Client: The target is an HMA domain-containing protein from Xanthomonadaceae: MTQFRISLSGTAPDLQVLEDALQDADPSVLLDIEPLSRVLRISTLLDEHSLLPALGRGGLSISAAQLERVPSECCGGCGG

The starting nanobody, numbered sequentially, is: QVQLQESGGGLVEAGGSLRLSCLGSGLTLSGKLIGWFRQAPGKEREFVASIGSIGDKTNYADSVKGRFTISRDNAKNTVYLQMSSLKPEDTAVYYCAGFLGYYPLVWGQGTQVTVSS

A model of the two together, with the target as the first chain:
């Protein structure tokens, strides 16, 4: 699974709508909005090409430049 | 310190049932998207089930639909995975996980489930 981060600016997305849209594309998705930094955190099987349209359906239209891929350090599955 | 603790694993005969628990420590699981995953020896970790942040919407991997049920008890700060009609291919270490507050993605240490034929 790949982790992504998106720094939110302007109007916050509706988390329910976003969660539903991402889960329709990838049922394994985990996400939240980090409270202090207003960073949307996502763990998913989707690549950027598939993730961006799903985010758009959830009300968050962003460019690929705004989508930060977290380098693959061990997730729980890699180290335990 | 924020932790998730899985429990309830064990050895069970095929066709049997187990209930796994994911207990949150130092954080509230209420309103959080929590997922169950599993990893068999020599395989990549795979998705099993999740319970959503709003309305407790559930999602399941196709391989467990109709056999597993995920639920939440907010009073006990616990997410459950009820497993029924267990098969040998369900044998794995089961983990719960979520993005919880200021912490990175939090994983439990896992609980072993072994299904004998």
């Amino acid at each position: 699974m790949t982790q992504f981060r998106i720094s939110l600016s302007g109007t916050a997305p509706d988390l329910q709508v976003l969660e539903d849209a991402l889960q329709d594309a990838d049922p394994s998705v985990l996400l939240d909005i980090e409270p202090l930094s207003r960073v949307l955190r996502i763990s998913t099987l989707l690549d950027e090409h598939s993730l961006l349209p799903a985010l758009g359906r959830g009300g968050l239209s962003i460019s690929a430049a705004q989508l930060e891929r977290v380098p693959s350090e061990c997730c729980g599955g890699c180290g335990g | 310190q924020v932790q998730l603790q899985e429990s309830g694993g064990g050895l069970v005969e095929a066709g049997g049932s187990l209930r796994l628990s994911c207990l949150g420590s130092g954080l509230t699981l209420s309103g959080k998207l929590i997922g169950w995953f599993r990893q068999a020896p020599g395989k990549e970790r795979e998705f099993v089930a999740s319970i959503g942040s709003i309305g407790d919407k559930t999602n399941y991997a196709d391989s467990v639909k109709g056999r597993f049920t995920i639920s939440r008890d907010n009073a006990k700060n616990t997410v459950y995975l009820q497993m029924s009609s267990l098969k040998p291919e369900d044998t794995a270490v089961y983990y719960c996980a979520g993005f919880l507050g200021y912490y990175p993605l939090v994983w439990g240490q896992g609980t072993q489930v072994t299904v004998s034929s």

Consultant: All structures and binding changes discussed here come from a model's predictions, not from measurements.

Client: What does G98Q+Y102H do in the binder's CDR3?

Consultant: This design is predicted to bind worse than the start, which remains our reference. Y102 rests against the target's P35 and L36, whereas histidine only grazes its R41. Q98 finds no steady partner. The binder's K32 gains a salt bridge to target D32, apparently too little to compensate. Either mutation could be responsible.

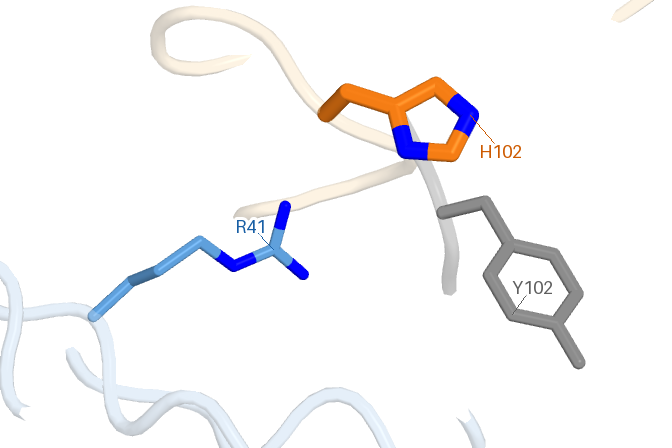
Y102H near target R41, with the old binder laid onto the new pose; close-ups show old side chains in gray, new ones in orange and target residues in blue. These views use one predicted model apiece and draw its polar contacts as dashes; some don't hold up in repeat predictions, and the text doesn't count them.

Client: How about I54Y+A97W+P104Y?

Consultant: It is predicted to bind worse. In CDR2, Y54 lies against target Q16 just as isoleucine does. In CDR3, W97 reaches the target's M1 and L30, and Y104 its C78. However, binder L33 loses touch with target E19, and binder Y103 loses its backbone hydrogen bond to target R41. The added bulk may disturb the existing fit.

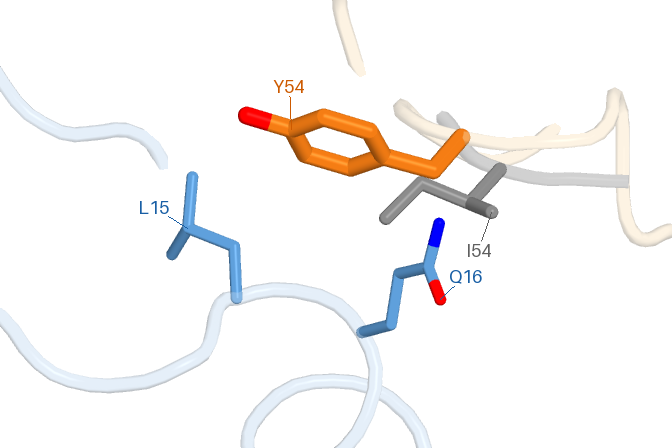
I54Y beside target L15 and Q16.

Client: And L100G+G101K?

Consultant: Predicted binding is about the same, so the reference stands. The backbone hydrogen bond to target R41 moves from binder position 101 to 100, and the new lysine hardly touches the target. This stretch of CDR3 seems able to hold R41 in more than one way.

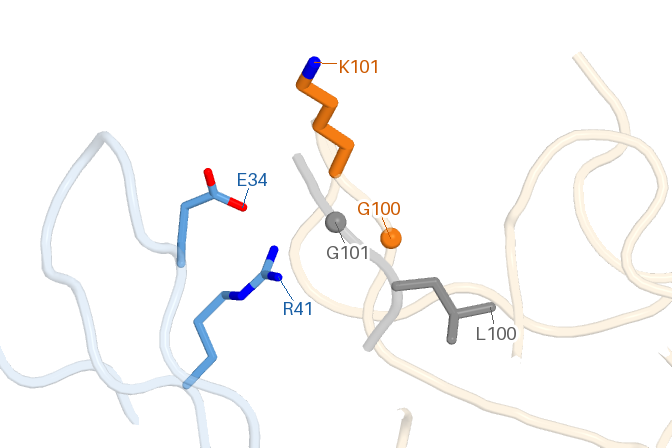
L100G+G101K with target E34 and R41.

Client: What happens with F99Y+G101A?

Consultant: This one is predicted to bind better and becomes the reference. The binder's F99 lies across the target's strands, against L30, L31, D32, R41, I42 and S43. Tyrosine keeps that footprint and adds hydrogen bonds to target Q3 and the backbone of I42 and S43. A101 retains the backbone bond to R41, and binder L105 gains contact with target L30. A ring with a polar tip plausibly suits this partly polar surface, though the alanine may contribute too.

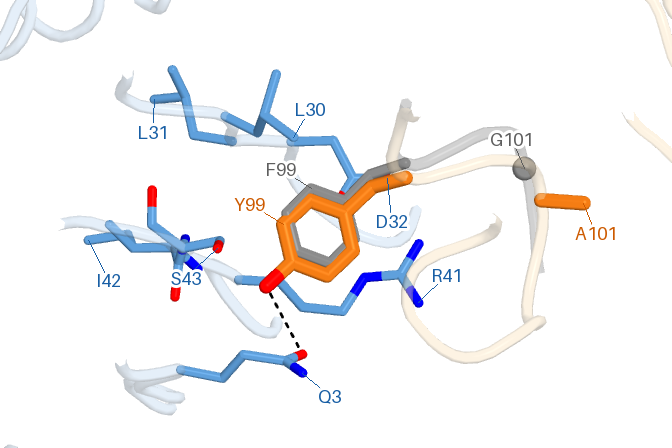
F99Y+G101A with target Q3, L30 to D32, and R41 to S43.

Client: Where does S53G+K57R+L105V leave us?

Consultant: With a design predicted to bind worse. In CDR2, S53 hydrogen-bonds to E19 on the target's helix through both side chain and backbone, and glycine gives up that hold. In CDR3, V105 keeps contact with target L30 but no longer reaches Q3. R57, meanwhile, extends lysine's salt bridge with target D20 to include D24, and also bonds to Q23. The losses probably outweigh that gain.

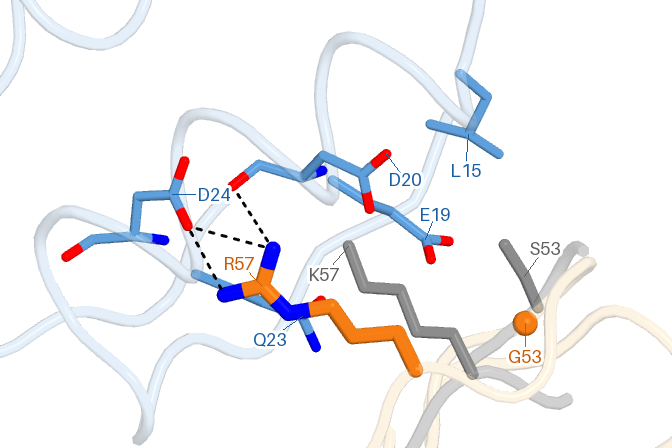
S53G+K57R facing target E19, D20, Q23 and D24.

Client: What about S53T+Y102D+Y103L?

Consultant: The prediction shows no real change in binding, and we keep the reference. Threonine, which also has a hydroxyl, preserves the bonds to target E19 and adds contact with L15. L103 still bonds to target R41 through its backbone, which needs no ring. D102 gives up the packing on target P35 and L36, suggesting that Y102 is dispensable.

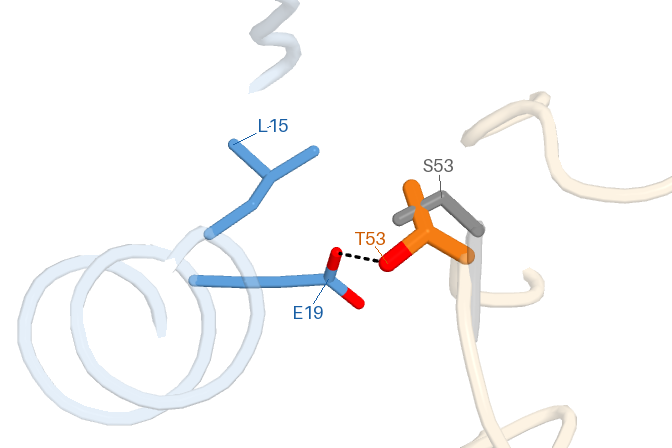
S53T next to target L15 and E19.

Client: How does L33K+Y103P fare?

Consultant: It is predicted to bind worse. In CDR1, L33 sits against the target's E19, L30 and L31. Lysine trades L31 for V29 and a hydrogen bond to Q23, but brings a charge next to hydrophobic L30. Proline has no backbone NH to donate, and position 103 loses its bond to target R41. Either change could be costly.

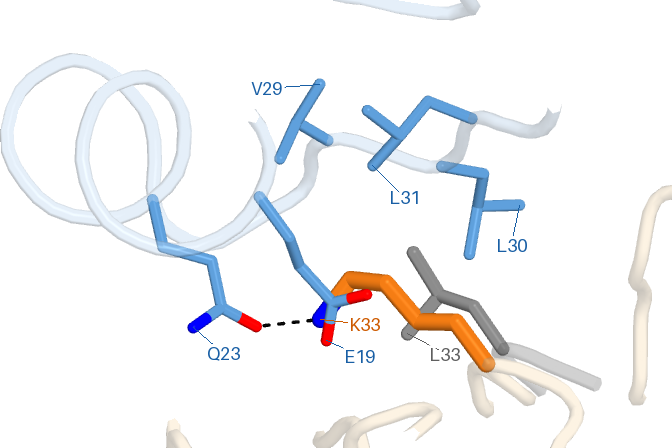
L33K among target E19, Q23, V29, L30 and L31.

Client: What comes of K57R+L100F+P104G?

Consultant: The design is predicted to bind better, and all three mutations enter the reference. R57 again bridges the target's D20 and D24, while hydrogen-bonding to Q23 and the D20 backbone. Arginine's broad, charged tip suits neighbouring acids on a helix. In CDR3, F100 takes over the backbone bonding to target R41 from A101 and Y103, and G104 stays marginal, like the proline. Arginine is an appealing explanation, but it is never tested alone.

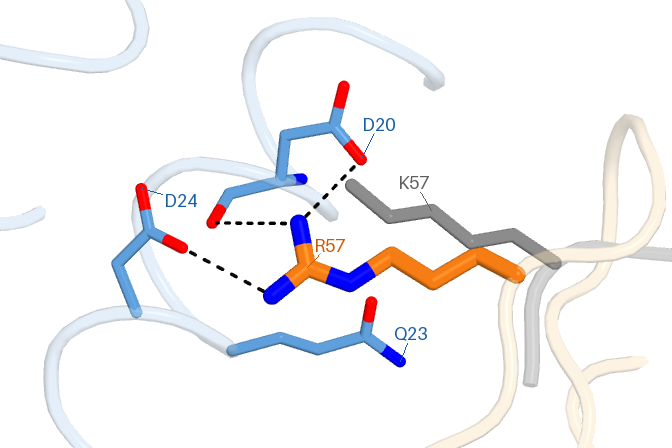
K57R with target D20, Q23 and D24.

Client: And D56R+Y99F?

Consultant: Predicted binding stays roughly level, leaving the reference as it is. Binder position 56 in CDR2 has no steady target contact with either charge. F99 keeps the packing on the target's strands but loses the hydrogen bonds to Q3, I42 and S43. That suggests the ring matters more than the hydroxyl here, and cautions against crediting tyrosine alone for the earlier gain.

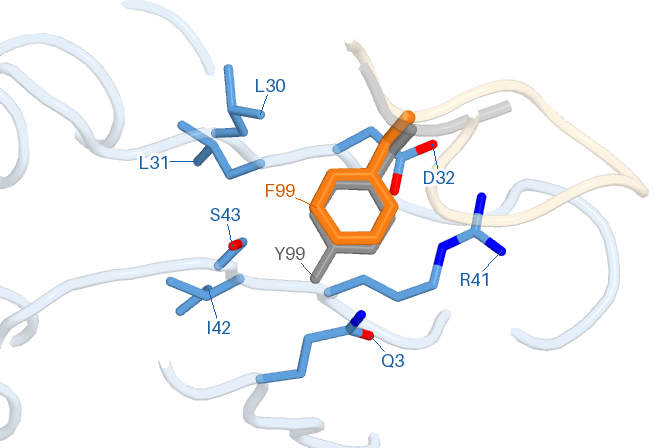
Y99F against target Q3, L30 to D32, and R41 to S43.

Client: What does G35S+N59L do?

Consultant: It is predicted to bind about as well as the reference, and is not carried forward. In CDR1, S35 only brushes target L30, as glycine does. In CDR2, L59 touches target Q23 as well as P27. Binder S50 gains a hydrogen bond to Q23 while R57 loses its own, along with its bond to the D20 backbone, so the changes may cancel.

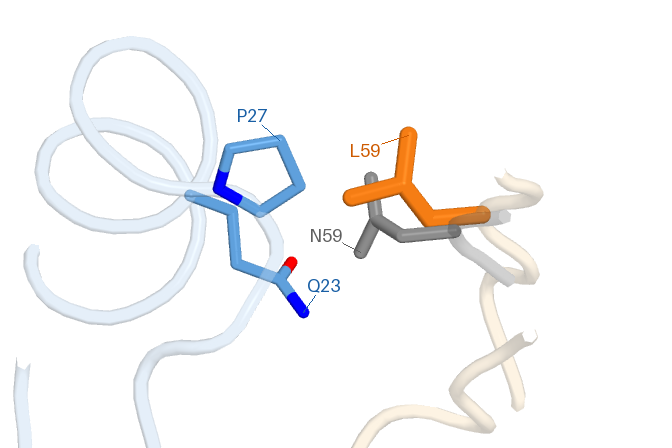
N59L beside target Q23 and P27.

Client: How about L33V+Y102G?

Consultant: This pair is predicted to bind better, giving a new reference. The smaller V33 keeps contact with target E19 and L30 but lets go of L31. G102 exchanges tyrosine's packing on target L36 for a backbone hydrogen bond to E34. Nearby, binder A101 settles against target P35, and binder S50 bonds to the backbone of target P27. Smaller side chains may let the loops sit closer, though I can't divide the credit.

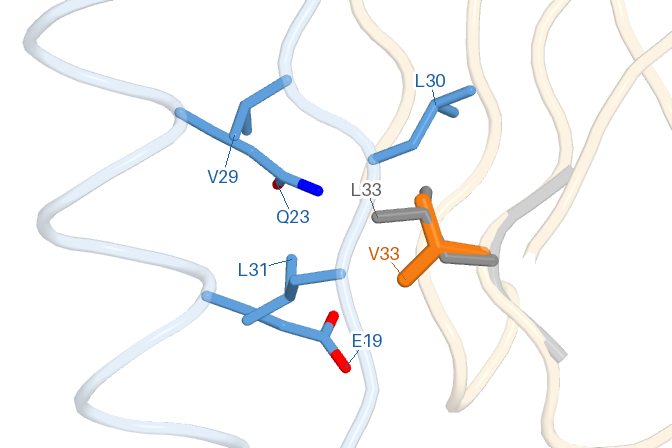
L33V with target E19, Q23, V29, L30 and L31.

Client: What if we make V33L+Y99F+F100L?

Consultant: Restoring those starting residues gives a design predicted to bind worse. L33 regains target L31, and L100 keeps the backbone bond to target R41. But F99 lacks tyrosine's hydrogen bonds, and the binder's S50 and A101 lose their hold on target P27 and P35, respectively. Since Y99F is tolerated alongside D56R, the cost may lie in the other mutations or the changed context.

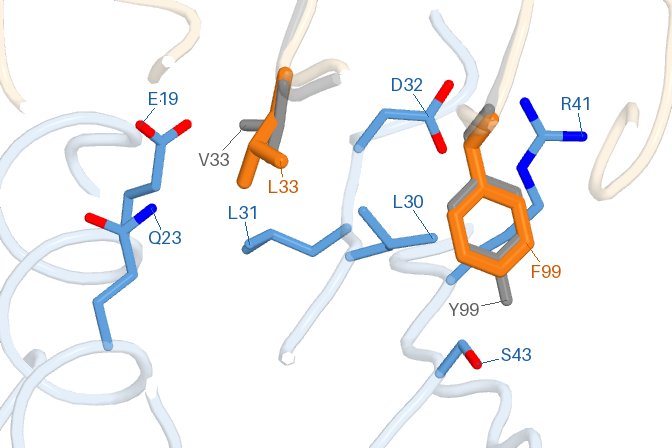
V33L+Y99F with target E19, L30 to D32, R41 and S43.

Client: And N59Q+L105R?

Consultant: That is also predicted to bind worse. In this reference, binder N59 hydrogen-bonds to target Q23; the longer glutamine keeps the packing on Q23 and P27 but loses the bond. R105 adds contact with target L30 and a hydrogen bond to S43, while binder Y99 loses its bond to the S43 backbone. Arginine may be competing with the tyrosine.

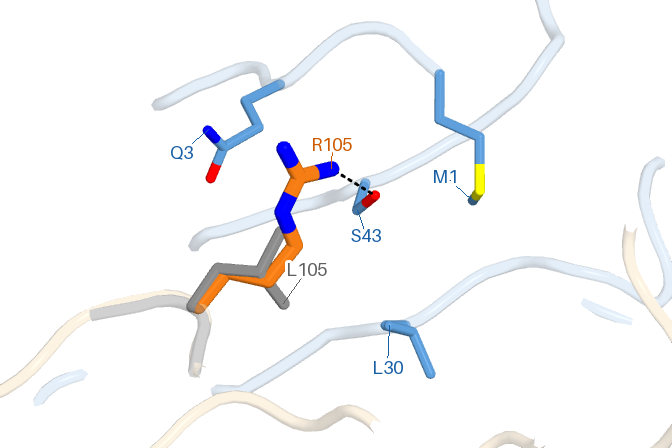
L105R near target M1, Q3, L30 and S43.

Client: What is the outcome for I34N+S50D+S53T?

Consultant: It is predicted to bind far worse, and the model cannot place it reliably, so its contacts offer no explanation. S53T is tolerated in an earlier design, which points toward the others. Binder I34 scarcely touches the target and probably supports the nanobody's core, where asparagine would fit poorly. D50 puts a negative charge where serine bonds to the backbone of target P27. Both ideas are conjecture.

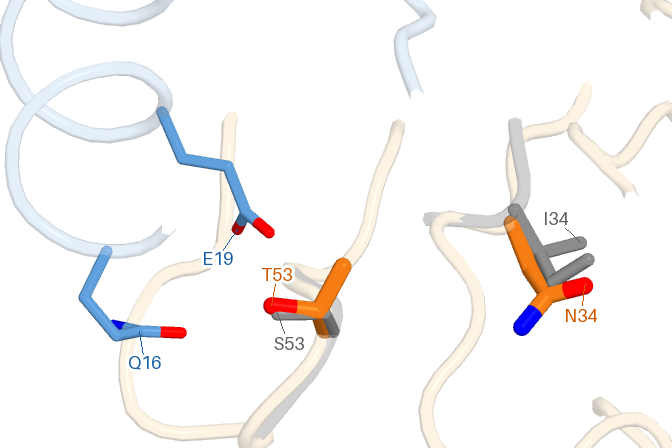
I34N+S53T with target Q16 and E19, the variant laid onto the earlier design's pose.

Client: How does Y99Q+L105T compare?

Consultant: It is predicted to bind far worse than the reference. Q99 still touches target L30 to D32 and R41, but loses I42, S43 and all of tyrosine's hydrogen bonds. T105 bonds to target Q3, yet binder F100 loses its bond to R41 and A101 shifts from target P35 to D32. Phenylalanine preserves the footprint where glutamine does not, so losing the ring is the likelier cause.

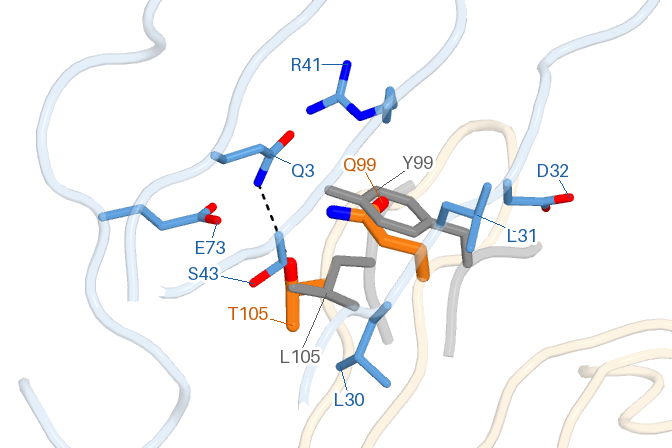
Y99Q+L105T with target Q3, L30 to D32, R41 and S43.

Client: What about Y99F+G102D?

Consultant: This design is predicted to bind worse. F99 again keeps its packing without the hydrogen bonds. D102 loses glycine's backbone bond to target E34 and finds no steady contact, while binder A101 leaves target P35. Aspartate is tolerated at 102 in an earlier design, but here it may undo a close approach to acidic E34. The missing hydroxyl could add to that.

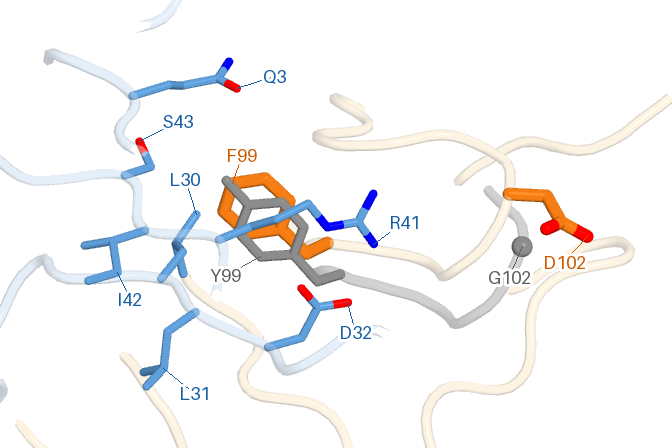
Y99F+G102D with target Q3, L30 to D32, and R41 to S43.

Client: Which design comes out best overall?

Consultant: The reference carrying L33V+K57R+F99Y+L100F+G101A+Y102G+P104G. It is predicted to bind far better than the start, with a confidently modelled interface.

Its sequence is: QVQLQESGGGLVEAGGSLRLSCLGSGLTLSGKVIGWFRQAPGKEREFVASIGSIGDRTNYADSVKGRFTISRDNAKNTVYLQMSSLKPEDTAVYYCAGYFAGYGLVWGQGTQVTVSS

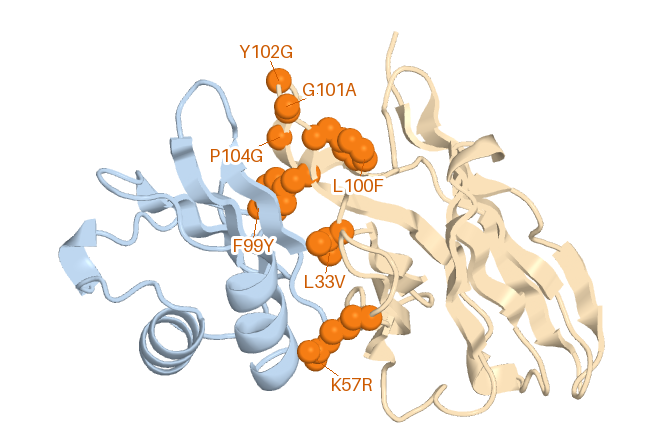
The whole final complex, with the target in pale blue, the binder in pale orange and side chains that differ from the start as orange spheres.

Client: So what does this target want from a binder?

Consultant: The predictions favor an aromatic ring at binder position 99, preferably tyrosine, lying across the target's strands at L30 to D32 and R41 to S43. The CDR3 backbone should be free to bond with target R41 and E34, with small residues at binder 101 and 102 and leucine at 105 against target Q3.

Along the target's helix, they favor arginine at binder 57 for D20 and D24, a small hydroxyl side chain at 53 for E19, and asparagine at 59 for Q23. Binder S50 holds the target's P27 backbone, and a compact hydrophobic residue at 33 covers its L30. The framework's F37 meets target M1 and L30, and F47 meets P27 and S28.

They disfavor designs that drop the ring at 99, remove the hydroxyl at 53, crowd CDR3 with bulky residues, or put proline at 103, charge at 33 or 50, or a polar residue at 34. Because mutations always come in groups here, each single-position preference remains an inference.